Worked example: fitting a small helical binder to a bacterial pyrophosphokinase

The target is a bacterial 2-amino-4-hydroxy-6-hydroxymethyldihydropteridine pyrophosphokinase, an enzyme of folate synthesis; the chain used may be one domain of it. The binder is a minibinder of 73 residues.

Target sequence: MAIASSSVAVRVLLALGSNLGDRIGYLRAATAAIVERGYLERVRFSPIYETAPVGCSDQPNFLNCCITGTTSLPPDQLHSTLKALEVELGRKPRPRWHEREIDVDLILYGNLILRTPELEIPHPQALERAFVLIPAQAIAPEWIFPGTGRTIGELAATVKAEPPLRQIEESLFH
Starting binder sequence: MSFVEKVRAVAKEVVKEVGDGSPEIEEIAEEKSKKYQKEVAKEEGLTEEEYLAEFRLIFRAYLILYRWYKKNQ

Co-folded model of the target and the binder:
């Protein structure tokens, strides 16, 4: 019996971050890989924002952005694919194991609420992170954040932005 | 081949022919992509404008990634 596979595209929100090395280059490389490899389709890109790292003034500032798009990958497969991409980009000729050239986080997967040891959706820290919510509201302000009954725009309006975020002029693709 | 795979094939061909730094590379790639346009637009439910927008996005992503790996060899 052939199982008819109906691949339903699910809208997703990703958050990207970099605070080491060529930060814009890493954000662009990660985004380019996601698009070129088809992990997401119909993508939108937020502006890029800069913020100071919490606690330590000696570290480089973070650059953060968000991506929306649709995926046909199951949530655990998308998550593992994004983790593999982090490793691929962040480990290239570097002996360090503590530093991250790039983070790619799955924030929302449709309306899914999932809590497993391997994967939590919505991302458990997203509601507290201005560097997630502010870029996200630039491209998906009307999306309902699952479990809150509120839009991303509403959540971004009340999130604490300390340290403050500054939008930079560079963009992911123009 | 999927749409993404078709765009990637065009991208590899054009980079080989004119180099990734050619100022005309996107225009040349769009011209070469015309052979897939009707098939892909039908399969993806895209207008001609949507096809071109998606093609450009995927092609630019390929170039950015290609150049990034060259730089980080």
């Amino acid at each position: 019996m052939a199982i008819a596979s109906s691949s339903v595209a699910v809208r997703v929100l990703l958050a990207l971050g970099s605070n080491l090395g060529d930060r814009i280059g890493y954000l662009r490389a990660a985004t380019a890989a996601i698009v070129e490899r088809g992990y997401l389709e119909r993508v939108r890109f937020s502006p890029i924002y800069e913020t100071a790292p919490v606690g330590c003034s000696d570290q480089p500032n973070f650059l953060n952005c968000c991506i929306t798009g649709t995926t046909s990958l199951p949530p655990d497969q998308l998550h593992s694919t994004l983790k593999a991409l982090e490793v691929e980009l962040g480990r290239k000729p570097r002996p360090r194991w503590h530093e991250r050239e790039i983070d790619v986080d799955l924030i929302l997967y449709g309306n899914l609420i999932l809590r497993t040891p391997e994967l939590e959706i919505p991302h458990p820290q997203a509601l507290e992170r201005a560097f997630v919510l502010i870029p996200a509201q630039a491209i998906a302000p009307e999306w309902i954040f699952p479990g809150t009954g509120r839009t991303i725009g509403e959540l971004a309006a009340t999130v604490k932005a300390e340290p403050p975020l500054r939008q930079i002029e560079e963009s992911l693709f123009h | 081949m999927s749409f993404v795979e078709k765009v990637r094939a065009v991208a590899k061909e054009v980079v080989k022919e004119v180099g990734d730094g050619s100022p005309e590379i996107e225009e040349i790639a769009e011209e070469k992509s015309k052979k897939y346009q009707k098939e892909v637009a039908k399969e993806e439910g895209l207008t001609e404008e949507e096809y071109l927008a998606e093609f450009r996005l995927i092609f630019r992503a390929y170039l950015i990634l290609y150049r990034w790996y060259k730089k980080n060899q």

The site on the target is formed by helical residues running from Gly25 to Arg37, with Glu88 and Leu89 beside them, and by loop residues including Glu41, Arg42, Phe45, Phe173 and His174. It mixes a greasy surface (Ala32, Val35, Phe45, Phe173) with charged groups (Glu36, Arg37, Arg42). The binder met it mainly with its third helix. There Leu57, Ala61 and Ile64 lay against the target's nonpolar patch, Glu54 formed a salt bridge with target Arg42, and Tyr69 hydrogen-bonded to target Arg37 and Glu88. From the first helix, Arg8 paired with target Glu36. All structures and binding effects described here are computed, not measured, and may be wrong.

The first mutant carried two swaps, glutamate 44 to tyrosine and alanine 61 to lysine. In this model, the pair appeared to leave the binder much worse at binding the target, and the baseline stayed as it was. Glu44 had been near target Glu41, a like charge, while Ala61 had touched target Ala32, Val35, Glu36 and Phe173. The mutant's placement on the target was not predicted dependably, so its new contacts are unknown. A long charged side chain probably suits the mostly nonpolar surroundings of position 61 poorly, though the swaps were not separated.

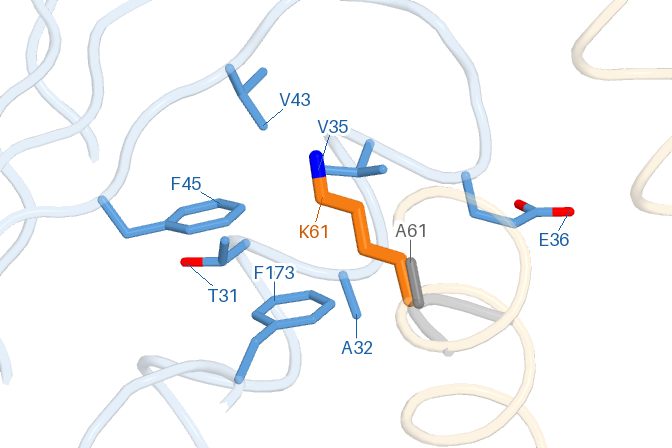
Close-up of alanine 61 to lysine, laid onto the earlier design's pose, with the old side chain gray, the new one orange and target residues including Ala32, Val35, Glu36 and Phe173 blue. These views use one predicted model apiece and draw its polar contacts as dashes; only those that persist from model to model count as bonds in the text.

The next mutant combined arginine 60 to glutamine with alanine 61 to asparagine. The predicted effect on target engagement was a large reduction relative to the baseline, which was kept. Arg60 had rested on target Phe173, next to the patch covered by Ala61. Again no reliable placement emerged. Asparagine is larger and more polar than alanine, which may have counted against it, but the pair cannot be divided.

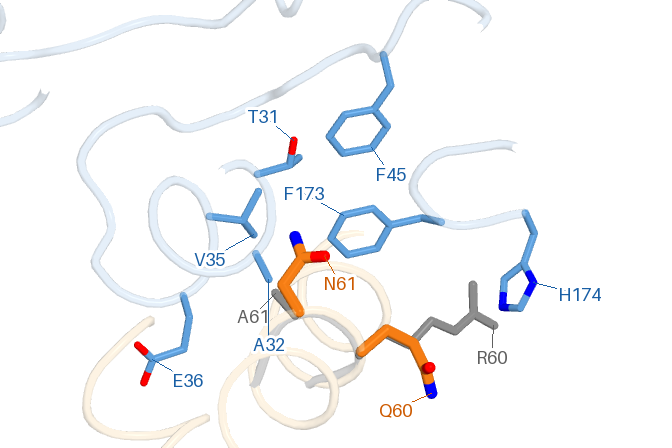
Close-up of arginine 60 to glutamine and alanine 61 to asparagine, laid onto the earlier design's pose, with target residues including Ala32, Val35, Phe173 and His174.

Then came a single swap near the start of the first helix, valine 4 to proline. For this binder, it was predicted to help binding, and it became part of the baseline. Val4 had touched target Arg37; Pro4 sat against target Gly38 instead. Elsewhere, Glu54 exchanged its salt bridge with target Arg42 for a hydrogen bond to that residue's backbone, and Arg8 lost some packing against target Glu36. These modest shifts do not clearly explain the gain.

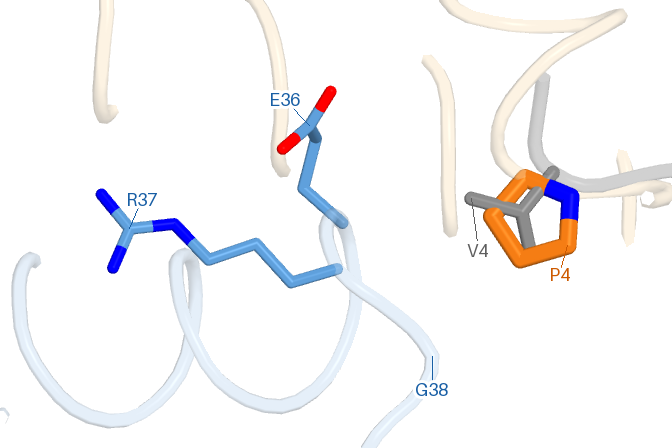
Close-up of valine 4 to proline, with target residues Glu36, Arg37 and Gly38.

Two third-helix swaps followed together, leucine 57 to threonine and arginine 60 to glutamate. In this variant, the interaction with the target was predicted to be strengthened, and both swaps were carried forward. Thr57 kept Leu57's contacts with target Phe45 and Phe173 but gave up Val35. Glu60 still touched target Phe173, and added packing against His174 and a hydrogen bond to its backbone. That new polar contact may have helped, although the share due to each swap is unknown.

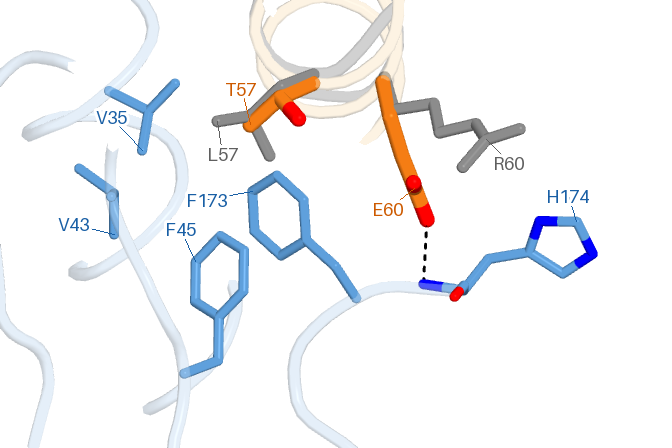
Close-up of leucine 57 to threonine and arginine 60 to glutamate, with target residues Val35, Phe45, Phe173 and His174 among those drawn.

Tyrosine 62 to lysine was tried alone. It was predicted to weaken binding severely, so the baseline was unchanged. Both side chains lay against target Glu36. The mutant even gained packing of Arg8 on target Glu36 and a hydrogen bond from Glu60 to target His174, and Glu44 no longer sat near target Glu41. The contacts therefore do not explain the loss.

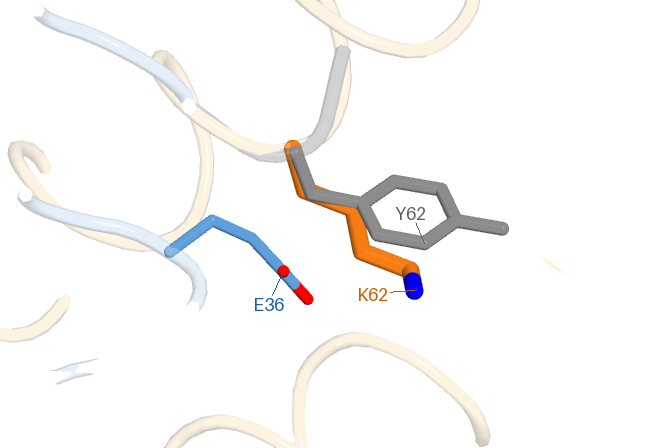
Close-up of tyrosine 62 to lysine, with target residue Glu36.

Another mutant joined alanine 61 to glutamate and leucine 65 to asparagine. In this model, the two swaps appeared to leave the binder much worse at binding the target, and they were dropped. Ala61 had its place among target Ala32, Val35, Glu36 and Phe173, and Leu65 lay on target Ala33. The mutant's own placement could not be trusted. Both swaps put polar groups where nonpolar ones had been, a likely handicap against this surface.

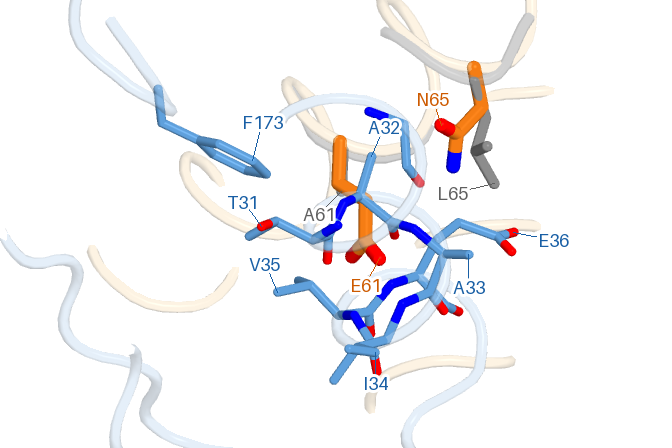
Close-up of alanine 61 to glutamate and leucine 65 to asparagine, laid onto the earlier design's pose, with target residues including Ala32, Ala33, Glu36 and Phe173.

Position 60 was then revisited alone, with glutamate 60 to tyrosine. Target engagement was predicted to be reduced relative to the baseline, and Glu60 was retained. Tyr60 still touched target Phe173 but lost both the packing on His174 and the hydrogen bond to its backbone, while Thr57 lost its contact with Phe173. The missing polar contact probably mattered more than the added aromatic ring.

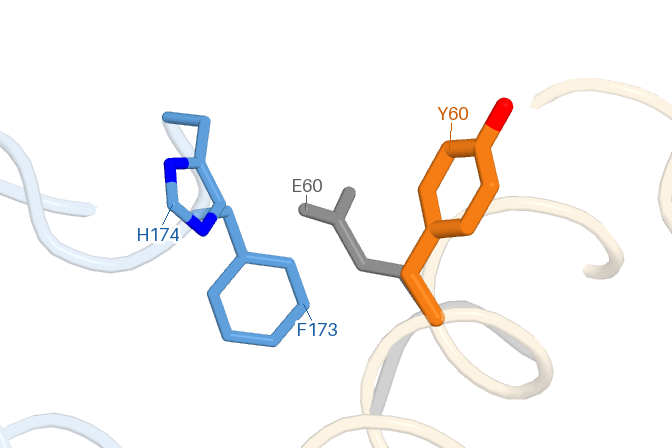
Close-up of glutamate 60 to tyrosine, with target residues Phe173 and His174.

The following mutant paired threonine 57 to valine with tyrosine 62 to lysine. For this binder, the combination was predicted to hinder binding strongly, and neither swap was kept. Val57 held the same contacts as Thr57, with target Phe45 and Phe173. Lys62 packed on target Glu36 and formed a salt bridge with it. An added charge pair thus did not rescue lysine at 62, which had fared just as badly alone; the effect of valine 57 remains unresolved.

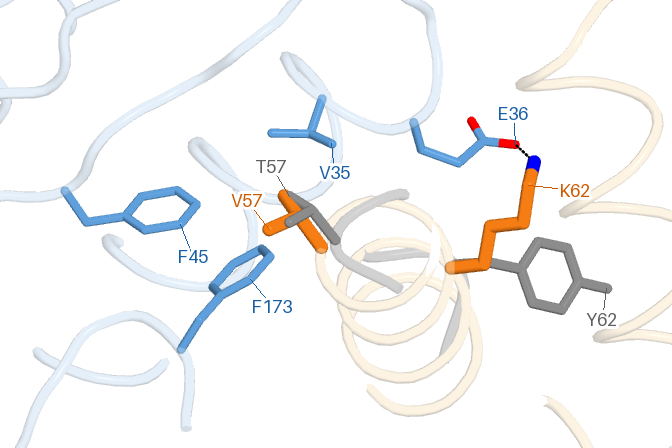
Close-up of threonine 57 to valine and tyrosine 62 to lysine, with target residues Val35, Glu36, Phe45 and Phe173.

Next, alanine 61 to serine was combined with isoleucine 64 to valine. In this variant, the interaction with the target was predicted to be much weakened, and the baseline stood. Ile64 had filled a space beside target Arg28, Ala32 and Phe173, adjoining the patch under Ala61. No trustworthy placement was obtained. The swaps are small, but a more polar residue at 61 and a shorter one at 64 may both have cost nonpolar contact.

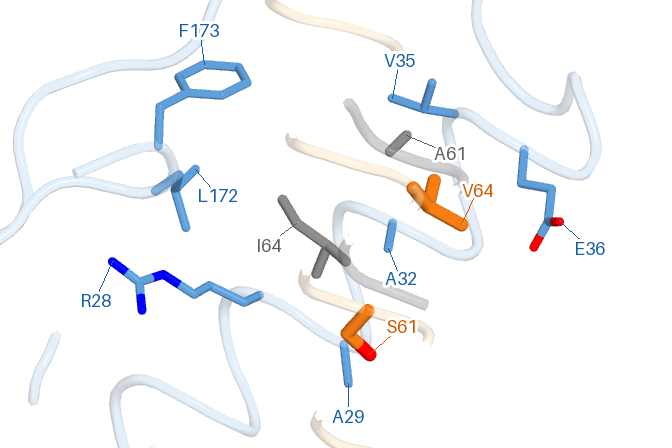
Close-up of alanine 61 to serine and isoleucine 64 to valine, with target residues including Arg28, Ala32, Val35 and Phe173.

Glutamate 26 to glutamine changed a residue in the second helix. It was predicted to have no appreciable effect on binding, and the baseline was left alone. Neither side chain had a lasting contact with the target, which fits the result.

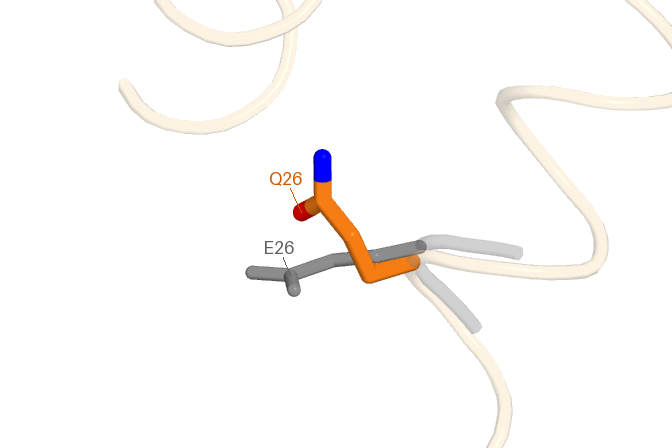
Close-up of glutamate 26 to glutamine, where no target residue is near enough to be drawn.

Two larger changes came next, isoleucine 64 to tyrosine and leucine 65 to glutamine. In this model, they appeared to leave the binder much worse at binding the target, and both were discarded. Tyr64 kept Ile64's neighbors, reached target Ala29 and hydrogen-bonded to the backbone of Gly25. Gln65 touched target Ala32 and Ala33 and hydrogen-bonded to Glu36 and Arg37. But Thr57 lost target Phe173, and Glu60 lost its contacts with His174. The disturbed neighbors may have outweighed the new hydrogen bonds.

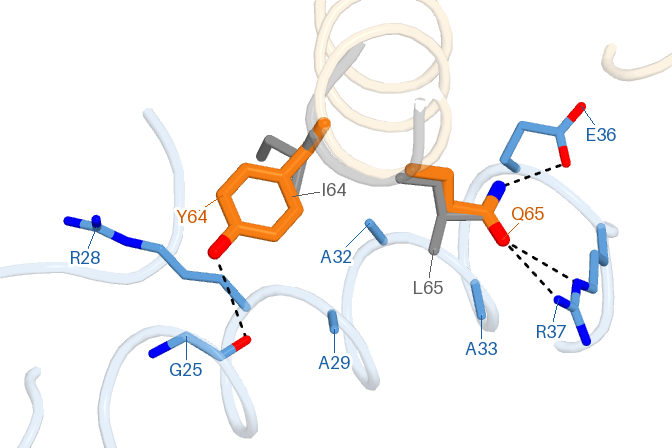
Close-up of isoleucine 64 to tyrosine and leucine 65 to glutamine, with target residues including Gly25, Ala32, Ala33, Glu36 and Arg37.

Two charged positions were altered at once, arginine 8 to leucine and glutamate 54 to arginine. The predicted effect on target engagement was a large reduction relative to the baseline, which was kept. Arg8 had formed a salt bridge with target Glu36 and a hydrogen bond to its backbone; Leu8 only packed there. Glu54 had hydrogen-bonded to the backbone of target Arg42, whereas Arg54 put a like charge beside it. Tyr62 also lost its contact with Glu36. Poorer charge matching is the likeliest cause, shared in unknown proportion.

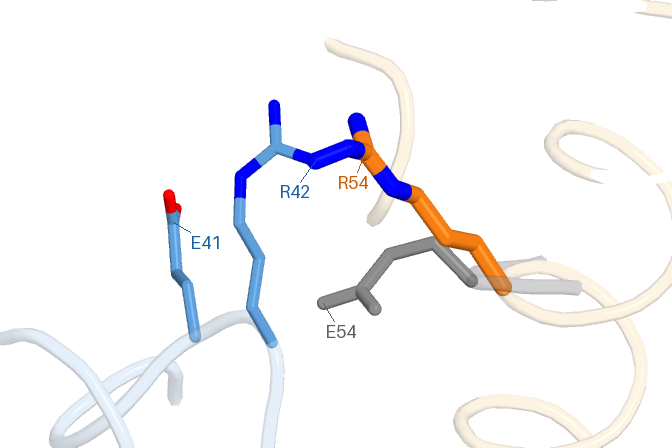
Close-up of glutamate 54 to arginine, with target residues Glu41 and Arg42.

Glutamate 48 to proline fell near the start of the third helix. For this binder, it was predicted to be neutral for binding, and it was not adopted. Neither residue held a steady contact with the target, consistent with the absence of change.

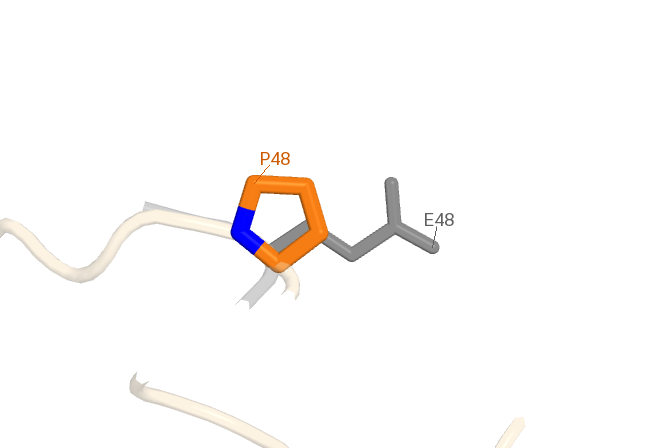
Close-up of glutamate 48 to proline, where no target residue is near enough to be drawn.

Glutamate 54 to lysine tested that position alone. In this variant, the interaction with the target was predicted to be weakened, and Glu54 was kept. Lys54 lost the hydrogen bond and packing at target Arg42 and made only a marginal contact with Glu41. Thr57 also lost target Phe45 and Phe173. A positive charge is probably unwelcome so near Arg42.

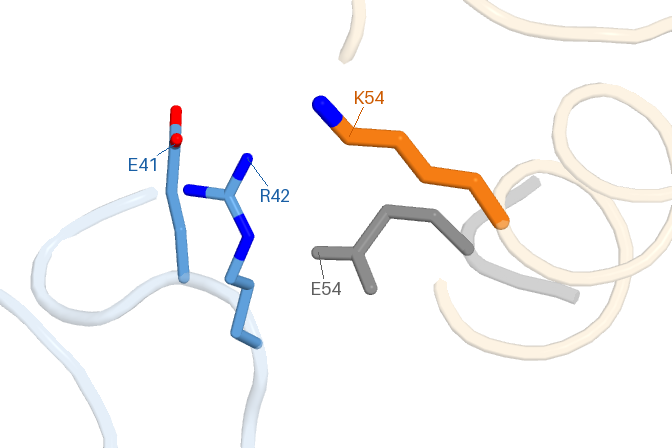
Close-up of glutamate 54 to lysine, with target residues Glu41 and Arg42.

Another pair was glutamate 54 to methionine with leucine 65 to tyrosine. It was predicted to weaken binding greatly, and the baseline remained. Met54 had no steady contact with the target. Tyr65 packed on target Ala29 and Ala33 and hydrogen-bonded to Arg37 and Glu88, yet Thr57 lost Phe173 and Glu60 lost its packing on His174. Methionine, being uncharged, probably could not replace Glu54's polar contact with Arg42, but the part played by Tyr65 is unclear.

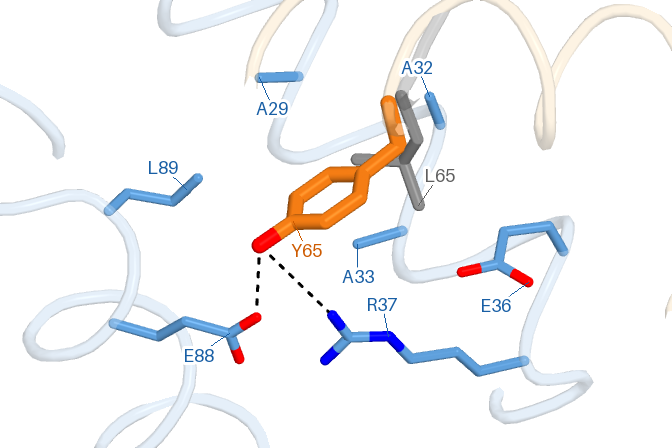
Close-up of leucine 65 to tyrosine, with target residues including Ala29, Ala33, Arg37 and Glu88.

A further mutant changed two neighbors in the first helix, valine 10 to isoleucine and alanine 11 to glycine. In this model, the pair appeared to leave the binder better at binding the target, and both swaps joined the baseline. None of the four side chains had a steady contact with the target. Arg8 lost its hydrogen bond to the backbone of target Glu36, and Tyr62 lost its packing on that residue. The contacts do not account for the gain.

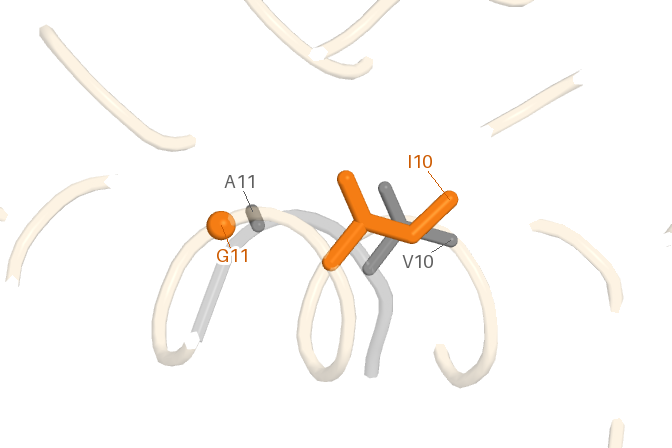
Close-up of valine 10 to isoleucine and alanine 11 to glycine, where no target residue is near enough to be drawn.

This last baseline was the best design overall. It carried proline 4, isoleucine 10, glycine 11, threonine 57 and glutamate 60, and was predicted to bind far better than the start. Its modelled interface kept the Arg8 salt bridge with target Glu36 and included another between Lys71 and target Asp22.

Final binder sequence: MSFPEKVRAIGKEVVKEVGDGSPEIEEIAEEKSKKYQKEVAKEEGLTEEEYLAEFRTIFEAYLILYRWYKKNQ

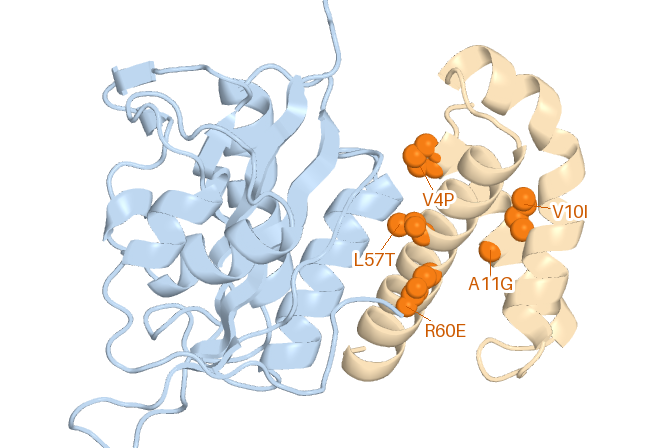
The whole final complex, with the target pale blue, the binder pale orange and the side chains that differ from the start shown as orange spheres.

Taken together, the predictions favor a third helix that presents a nonpolar face edged with well-placed charge. Position 61 favors small, nonpolar alanine against target Ala32, Val35 and Phe173; lysine, asparagine, glutamate and serine all accompanied large predicted losses, though always with a second swap. Isoleucine 64 and leucine 65 also seem best left nonpolar, with the same reservation. At 54, glutamate suits target Arg42; lysine alone was predicted to be worse, and arginine and methionine did badly in pairs. At 60, glutamate is favored over tyrosine for its contacts with His174. Threonine 57 is acceptable beside Phe45 and Phe173, but its own contribution was never isolated. Tyrosine 62 should not become lysine, for reasons the contacts do not reveal: the best design kept the tyrosine even without its contact with Glu36. Arginine 8 offers a sensible charge partner for Glu36, though its loss was tested only in a pair. Away from the interface, positions 26 and 48 appear tolerant, while the gains from changes at 4, 10 and 11 show that contacts alone do not predict every outcome. Above all, new hydrogen bonds are a poor bargain if they may disturb neighbors that already fit.